# Fitting a nanobody to a Cytophagales PsbP-domain protein

This site on a PsbP C-terminal domain-containing protein from Cytophagales mixes exposed aromatic and aliphatic side chains with charged and polar ones. A binder must shield the oily groups from water without crowding them or burying a charge that has no partner.

Target sequence: MIKIGLLIFLFFNINEEGHKLVKTKITNNITVSIPKELMAMTPEDIALRHPSVRKPIAAFTDPDRVIDFSIKTSATQWPDANIEMSQQFFKAGIYNLYDRVEMIEEGIREIHHKKYIYFEFDSRINGDRRAIGDQEAIVKYSYVLYLVEKNRTLVITFTCPDQMKSEWQETARAVMNSLKIK

Starting nanobody: EVQLVESGGGLVQPGGSLRLSCAASGRTSGIVVMAWFRQAPGQEREFVAGIDLKTGTTLYADSVRGRFTNSRDNSKNTLYLQMNSLRAEDTAVYYCAALVGERGFHGDPGDLTMYWGQGTLVTVSS

Computed backbone of the complex, before any changes:
């Protein structure tokens, strides 16, 4: 019994000291709770960090520009035929995007009446010493949701540097759990 | 940027066999998955079979498991679908698809793109 109590106490204390969440209306159809520390990306931030001709539906960052939370439409129009198949194909895509992926958790989960494919992982893109200024390796924590709908696929992504993972991991999970998409 | 051309469709009797081919060309270096989908008249496009090109792992829809075999040649740019024990319900236009990822410098899970071929008709009829 004492061990059960201690486990519950540790679980409940992880998130409270870090970040307060503010319920934010992104569109008439999308609501999410965003940490007070994050602010909407400027057009310049978006051009640098999300350079697609398709602008994100929402993009938030911190004052130091190291945390990224975004809601985007994917370039992929995936038939809504088999969620388990889609999970395996998105997983293959994720492993192709990085030099190393350490999967923490993956699966299919329901958040406010919608089924999402999710991946929570650590990743590495190796450095390139040939670049000006010696490009360092990029090591990040990521939480990603895919919502495959008949007319679109939405990709919701939270990332932060690996050294901030312990501070932000529970907050990332709380942000994703707050997502409402009609 | 990636072109997919299916071939091998045709008319076949129930219980018969066909082999479909999908040739990929263009900028093929980023292809991570190749797959077959099909669409019967009045139906949504549905998954048939897929292969992870890095691991060789294959996945099949339950309706075709044991009857269809997905494979590729050693060039890695051609996907095959061997269809055995064909049934009337297998009648459809069969589409090849390729999932392409380019990681850029920072990696973006939304940078995955699906390309589609034009399809090849398979008719299973007496």
């Amino acid at each position: 019994m004492i061990k059960i109590g201690l486990l519950i106490f540790l679980f409940f204390n992880i998130n409270e000291e870090g970040h307060k969440l503010v319920k934010t209306k992104i569109t008439n159809n999308i609501t999410v709770s965003i940490p007070k520390e994050l602010m909407a990306m400027t057009p310049e931030d978006i051009a640098l960090r999300h350079p697609s001709v398709r602008k994100p539906i929402a993009a938030f960052t911190d004052p130091d520009r190291v945390i990224d939370f975004s809601i985007k439409t994917s370039a992929t129009q995936w038939p809504d035929a088999n969620i388990e198949m889609s999970q395996q194909f998105f997983k293959a895509g994720i492993y192709n995007l990085y030099d190393r992926v350490e999967m923490i958790e993956e699966g299919i989960r329901e958040i406010h009446h919608k089924k999402y494919i999710y991946f929570e992982f650590d990743s590495r893109i190796n450095g390139d010493r040939r670049a000006i200024g010696d490009q360092e390796a990029i090591v990040k924590y990521s939480y990603v949701l895919y919502l495959v709908e008949k007319n679109r696929t939405l990709v919701i992504t939270f990332t932060c540097p690996d050294q901030m993972k312990s501070e932000w991991q529970e907050t990332a999970r709380a942000v994703m759990n707050s997502l409402k998409i009609k | 940027e990636v072109q997919l051309v299916e071939s091998g469709g045709g008319l076949v009797q129930p219980g018969g066999s066909l082999r479909l081919s999908c040739a990929a060309s263009g900028r093929t270096s980023g292809i991570v998955v190749m797959a077959w989908f099909r669409q019967a008249p009045g139906q949504e496009r549905e998954f048939v079979a897929g292969i992870d090109l890095k691991t060789g792992t294959t996945l099949y829809a339950d309706s075709v498991r044991g009857r269809f075999t997905n494979s590729r040649d050693n060039s890695k740019n051609t996907l095959y679908l061997q269809m055995n024990s064909l049934r009337a319900e297998d009648t459809a236009v069969y589409y090849c698809a390729a999932l392409v990822g380019e990681r850029g410098f920072h990696g973006d899970p939304g940078d995955l793109t699906m390309y589609w071929g034009q399809g090849t008709l398979v008719t299973v009829s007496s």

Every structure and outcome here is a computed prediction, and none is a measurement. Numbering runs sequentially along each chain and follows no antibody scheme. Each mutant is built on the running best and compared with it.

## 1. L99P and F105R

Both positions lie in the binder's CDR3 loop: Leu99 rests against the target's Trp78 and Phe89, while Phe105 has no lasting contact. The mutant is predicted to impair binding. Arg105 reaches the target's Gln135, Glu136 and Ile138, but Pro99 loses Phe89, and that lost hydrophobic cover may outweigh the gain.

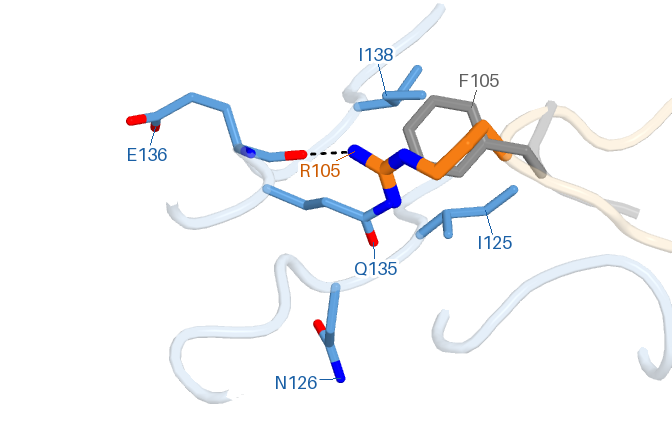
F105R near target Gln135, Glu136 and Ile138, with the old side chain gray, the new one orange and target residues blue. Throughout, dashed lines are the polar contacts of just the one model drawn; the text follows the consensus of the predictions, so the two can differ.

## 2. V33I and G110A

Val33, in CDR1, touches the target's Phe89, and Gly110, in CDR3, has no stable partner. Together the mutations are predicted to improve binding, and both are carried forward. Ile33 extends to the target's Ala92, while Ala110 settles against its Lys72 and Val155. Each added carbon plausibly fills a small gap, though their contributions cannot be separated.

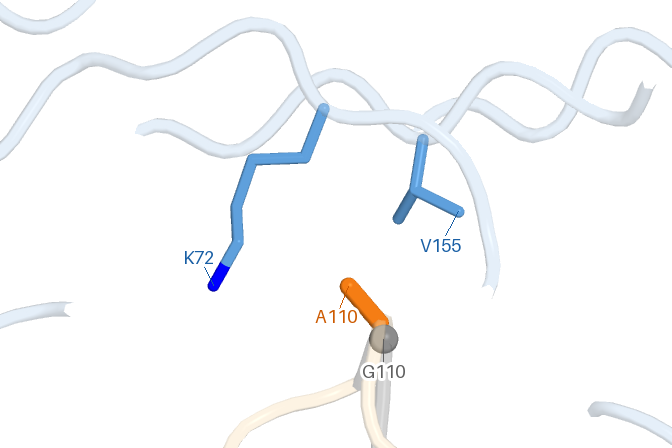
G110A beside target Lys72 and Val155.

## 3. G101A and M114L

In CDR3, the Gly101 backbone hydrogen-bonds to the target's Asn96, and Met114 lies against its Trp78 and Phe89. This pair is predicted to improve binding and joins the running best. Ala101 trades the hydrogen bond for packing against the target's Gly93, Asn96 and Leu97. Leu114 keeps the aromatic contacts, adding target Pro79 and a backbone hydrogen bond to Thr76. A snugger fit at either position could be responsible.

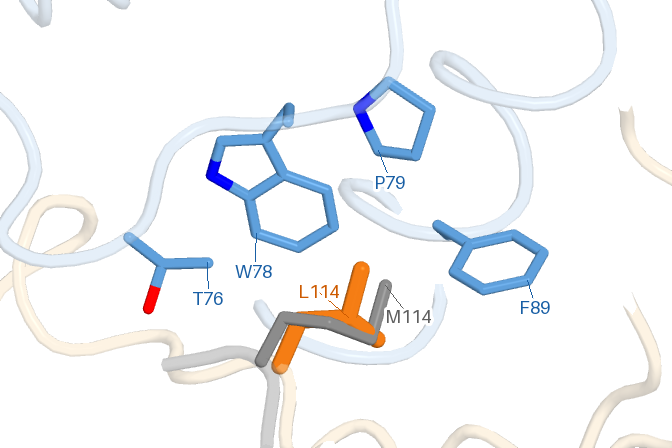
M114L among target Thr76, Trp78, Pro79 and Phe89.

## 4. F105R and L114A

The binder's Phe105 only grazes the target's Ile125 and Ile138, whereas Leu114 nestles against its Trp78, Pro79 and Phe89. The changes are predicted to impair binding severely. The nanobody shifts, leaving both new residues with only glancing contacts. Alanine is probably too short to cover the aromatic patch, although Arg105 may contribute to the loss.

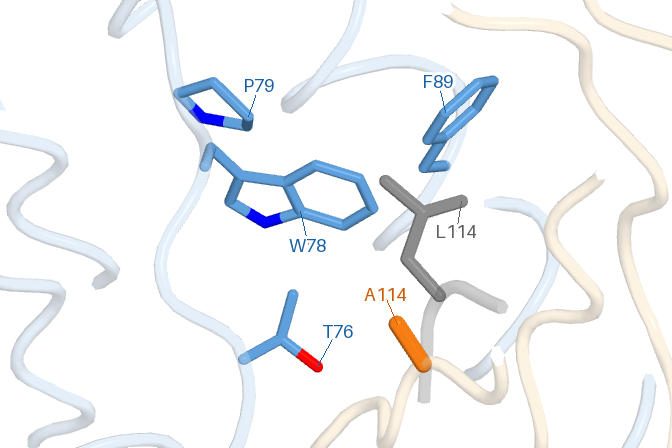
L114A with target Thr76, Trp78, Pro79 and Phe89.

## 5. K54F and G107Y

Lys54, in CDR2, brushes the target's Tyr95 and Asn96, and the backbone of CDR3's Gly107 hydrogen-bonds to its Tyr98. Binding is predicted to be greatly impaired. Yet Phe54 meets target Asn96, and Tyr107 keeps the hydrogen bond while leaning on target Tyr98 and Ile125. These contacts do not explain the loss.

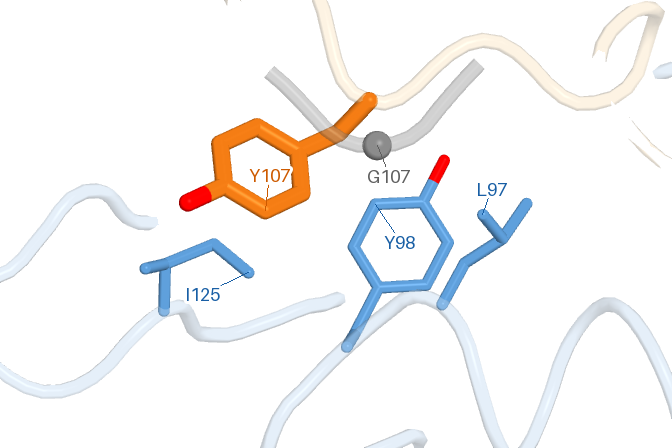
G107Y near target Leu97, Tyr98 and Ile125.

## 6. K54R and L99M

The binder's Lys54 skims the target's Tyr95 and Asn96, while Leu99 covers its Trp78 and Phe89. Predicted binding is essentially unchanged, so the running best stays. Arg54 rests on target Tyr95, and Met99 keeps both aromatic partners and adds Ala92. Small losses at the binder's Ala101 and Leu114 may cancel these gains.

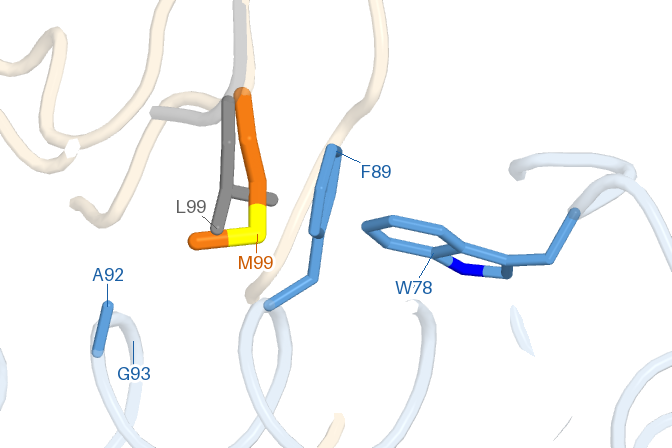
L99M beside target Trp78, Phe89, Ala92 and Gly93.

## 7. I33V and F105P

The binder's Ile33 spans the target's Phe89 and Ala92, and Phe105 sits loosely by its Ile125 and Ile138. This combination is predicted to impair binding. Val33 gives up Ala92, Pro105 moves to the target's Arg49 and Pro51, and the binder's Asp108 swaps its salt bridge from target Lys72 to Arg49 as the nanobody shifts. Either the shorter side chain or a reshaped loop could be the cause.

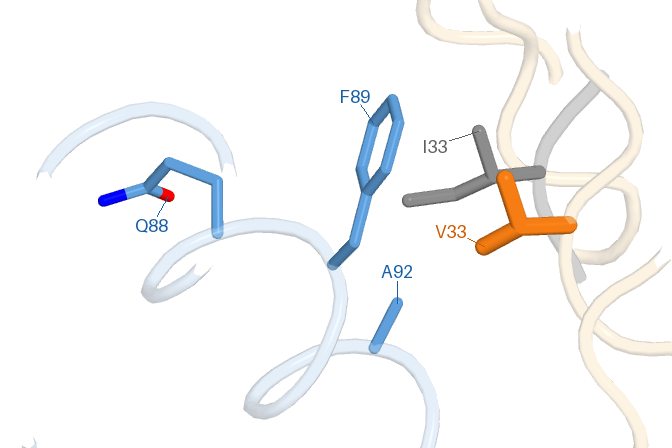
I33V near target Gln88, Phe89 and Ala92.

## 8. F105Y

This mutation adds a hydroxyl to the binder's Phe105, which hardly reaches the target's Ile125 and Ile138. It is predicted to leave binding about the same and is not kept. Tyr105 sits more firmly on target Ile138, but that contact seems to be worth little.

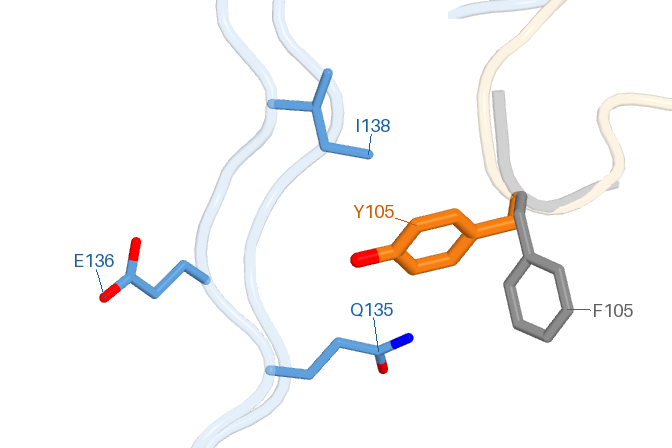
F105Y beside target Gln135, Glu136 and Ile138.

## 9. R103S and A110K

CDR3's Arg103 forms a salt bridge with the target's Asp99, lies along its Leu97 and Tyr98, and hydrogen-bonds to the Leu97 backbone. Ala110 fits against target Lys72 and Val155. The mutant is predicted to impair binding sharply. Ser103 holds nothing steadily, Lys110 moves to target Leu97, and the shifted binder loses its salt bridge to Lys72. Removing an anchoring arginine and bringing a positive charge toward a target lysine are both plausible costs.

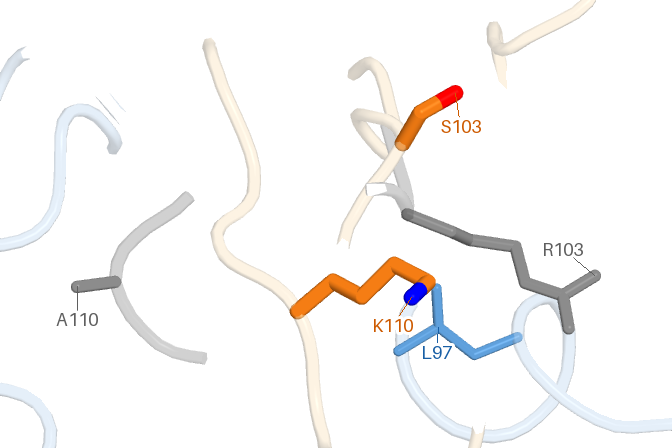
R103S and A110K near target Leu97, with the old binder overlaid on the new pose.

## 10. A110W and L112Y

In CDR3, Ala110 abuts the target's Lys72 and Val155, and Leu112 sits among its Trp78, Phe90, Gly93 and Leu97. Enlarging both is predicted to impair binding heavily. Trp110 makes only faint contacts. Tyr112 gains hydrogen bonds to target Thr76 and Ile94 but loses Trp78 and Leu97, suggesting that one or both rings are too bulky here.

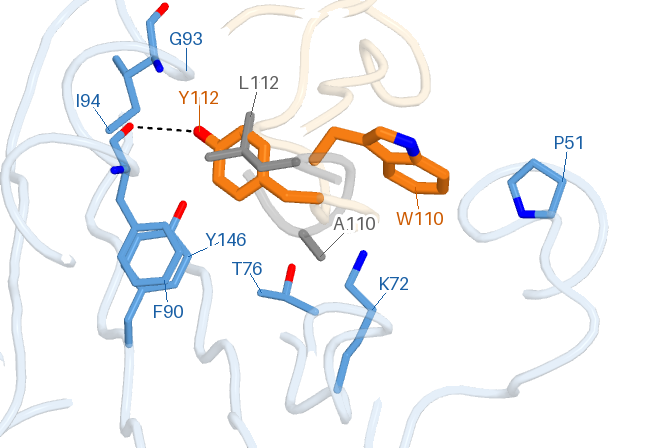
L112Y and A110W among target Lys72, Thr76, Phe90, Ile94 and Tyr146.

## 11. I33P and G107D

The binder's Ile33 contacts target Phe89 and Ala92, while Gly107 makes a backbone hydrogen bond to target Tyr98. These mutations are predicted to impair binding. Pro33 keeps its partners, but Asp107 loses the hydrogen bond, and the framework's Phe37 and Phe47 slip off target Phe89. A carboxylate may be poorly suited beside the target's Tyr98 and Ile125, and proline may distort CDR1.

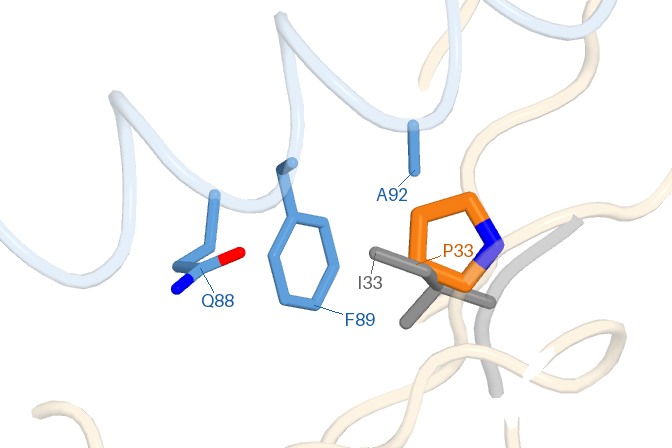
I33P near target Gln88, Phe89 and Ala92.

## 12. L114S

The binder's Leu114 covers target Trp78, Pro79 and Phe89 and hydrogen-bonds through its backbone to Thr76. Serine here is predicted to impair binding. The nanobody shifts, and Ser114 touches target Thr76 and bonds to the Gln77 backbone. The new polar contact apparently cannot replace the hydrophobic packing.

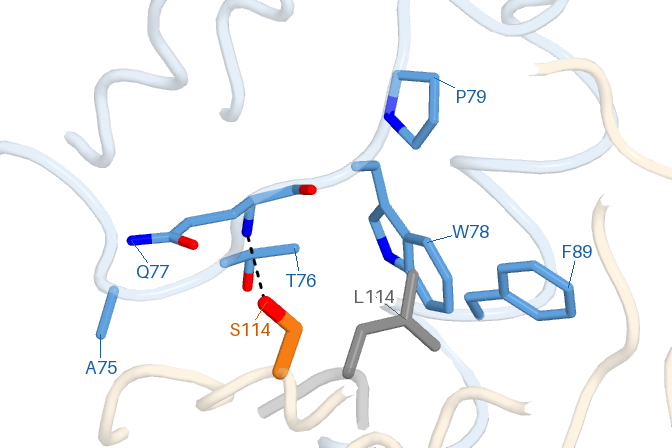
L114S with target Thr76, Gln77, Trp78, Pro79 and Phe89.

## 13. G107P

The binder's Gly107 offers only its backbone hydrogen bond to target Tyr98. Proline is predicted to improve binding, making this the new running best. The bond disappears, but the ring packs against the target's Leu97, Tyr98 and Ile125. Nearby, the binder's Pro109 gains target Leu97, and Ala110 forms a backbone hydrogen bond with target Ala75. Proline probably supplies compact nonpolar surface while steadying the loop, a combination that tyrosine and aspartate lack.

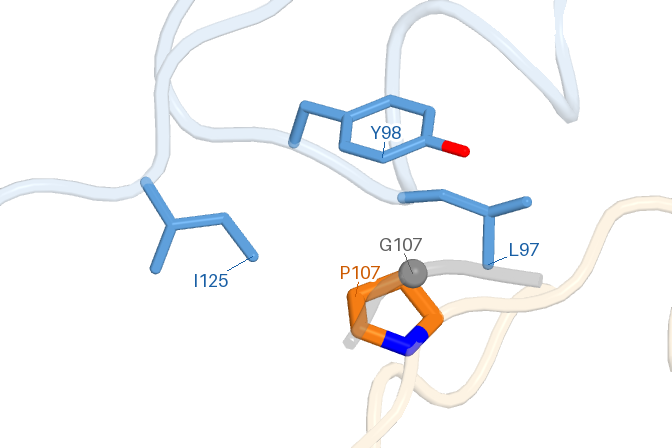
G107P beside target Leu97, Tyr98 and Ile125.

## 14. A35P and L114Y

Ala35, in CDR1, touches the target's Phe89, which Leu114 also contacts along with Trp78 and Pro79. The pair is predicted to impair binding by a wide margin. Pro35 keeps Phe89, but the binder's Ile33 loses it, and both Tyr114 and the binder's Phe37 are out of contact with Pro79. Backbone strain from proline or crowding by tyrosine could loosen this cluster.

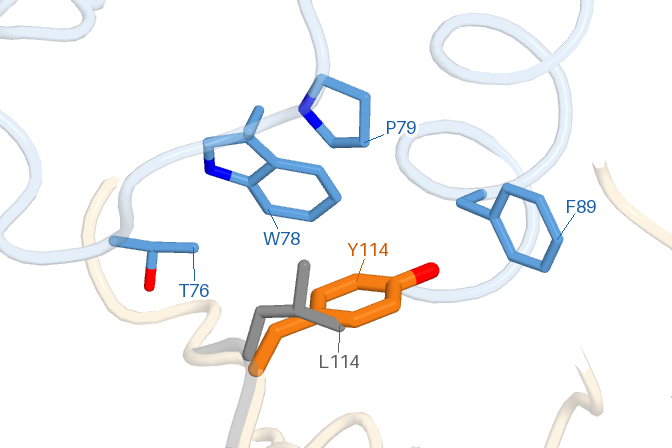
L114Y among target Thr76, Trp78, Pro79 and Phe89.

## 15. L114F

Here only the binder's Leu114 changes, at its seat against target Thr76, Trp78, Pro79 and Phe89. The mutation is predicted to impair binding. Phe114 keeps the same partners, and the binder's Arg103 loses a hydrogen bond to the target's Tyr98 backbone. The contacts explain little, though a flat ring may fit less well than branched leucine.

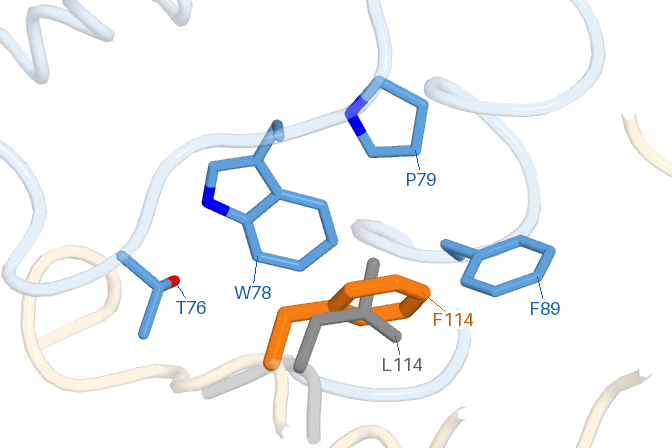
L114F with target Thr76, Trp78, Pro79 and Phe89.

## 16. L114N

Asparagine, similar in size but polar, replaces the binder's Leu114 against target Trp78, Pro79 and Phe89. It is predicted to impair binding drastically. Asn114 finds no lasting partner, the nanobody shifts, and its Phe37 leaves target Pro79 and Phe89. Size alone seems insufficient, probably because an amide is costly to bury against nonpolar rings.

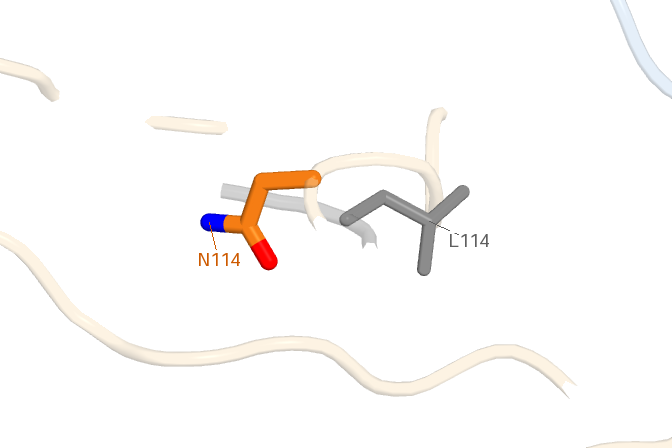
L114N, with the old binder overlaid on the new pose and no target residue near enough to draw.

## What this target wants from a binder

The overall best design is mutant 13, which carries V33I, G101A, G107P, G110A and M114L. It is predicted to bind far better than the starting nanobody, with a confidently modelled interface.

Final sequence: EVQLVESGGGLVQPGGSLRLSCAASGRTSGIVIMAWFRQAPGQEREFVAGIDLKTGTTLYADSVRGRFTNSRDNSKNTLYLQMNSLRAEDTAVYYCAALVAERGFHPDPADLTLYWGQGTLVTVSS

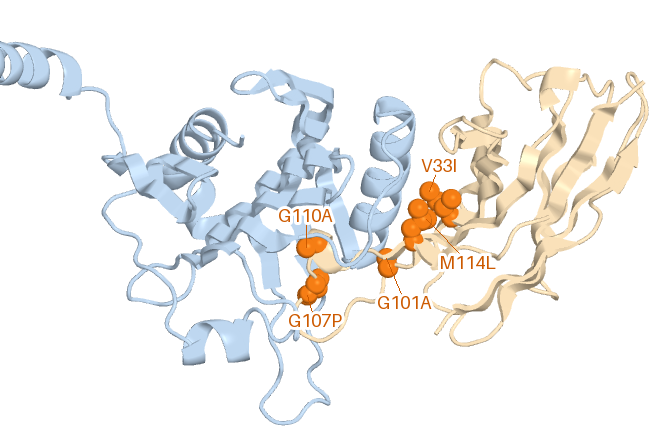
The final complex, with the target pale blue, the binder pale orange and side chains that differ from the start as orange spheres.

The predictions favor close nonpolar cover of the target's Trp78, Pro79, Phe89 and Phe90. The binder supplies it through Ile33, Ala35, Leu99, Leu112 and Leu114, backed by the framework's Phe37, Phe47 and Trp116. Position 114 gives the clearest evidence, since leucine outperforms serine, asparagine and phenylalanine in single mutants. Methionine appears tolerable at 99.

Along CDR3, the models favor compact side chains in place of glycine: alanine at 101 and 110, each introduced with a second mutation, and proline at 107, tested alone. Around this packing, the binder's Arg103, Asp108 and Asp111 pair with the target's Asp99, Lys72 and Arg54, respectively, and those charges look worth keeping. No change tried at binder positions 54 or 105 comes with a predicted gain.

The predictions argue most directly against polar or aromatic residues at 114. Paired mutants also caution against bulk or charge at 107 and 110, tyrosine at 112, removing Arg103, and proline at 33, 35, 99 or 105. Throughout, added contacts alone do not ensure better predicted binding; the favored side chains appear to fill small spaces while leaving the surrounding packing intact.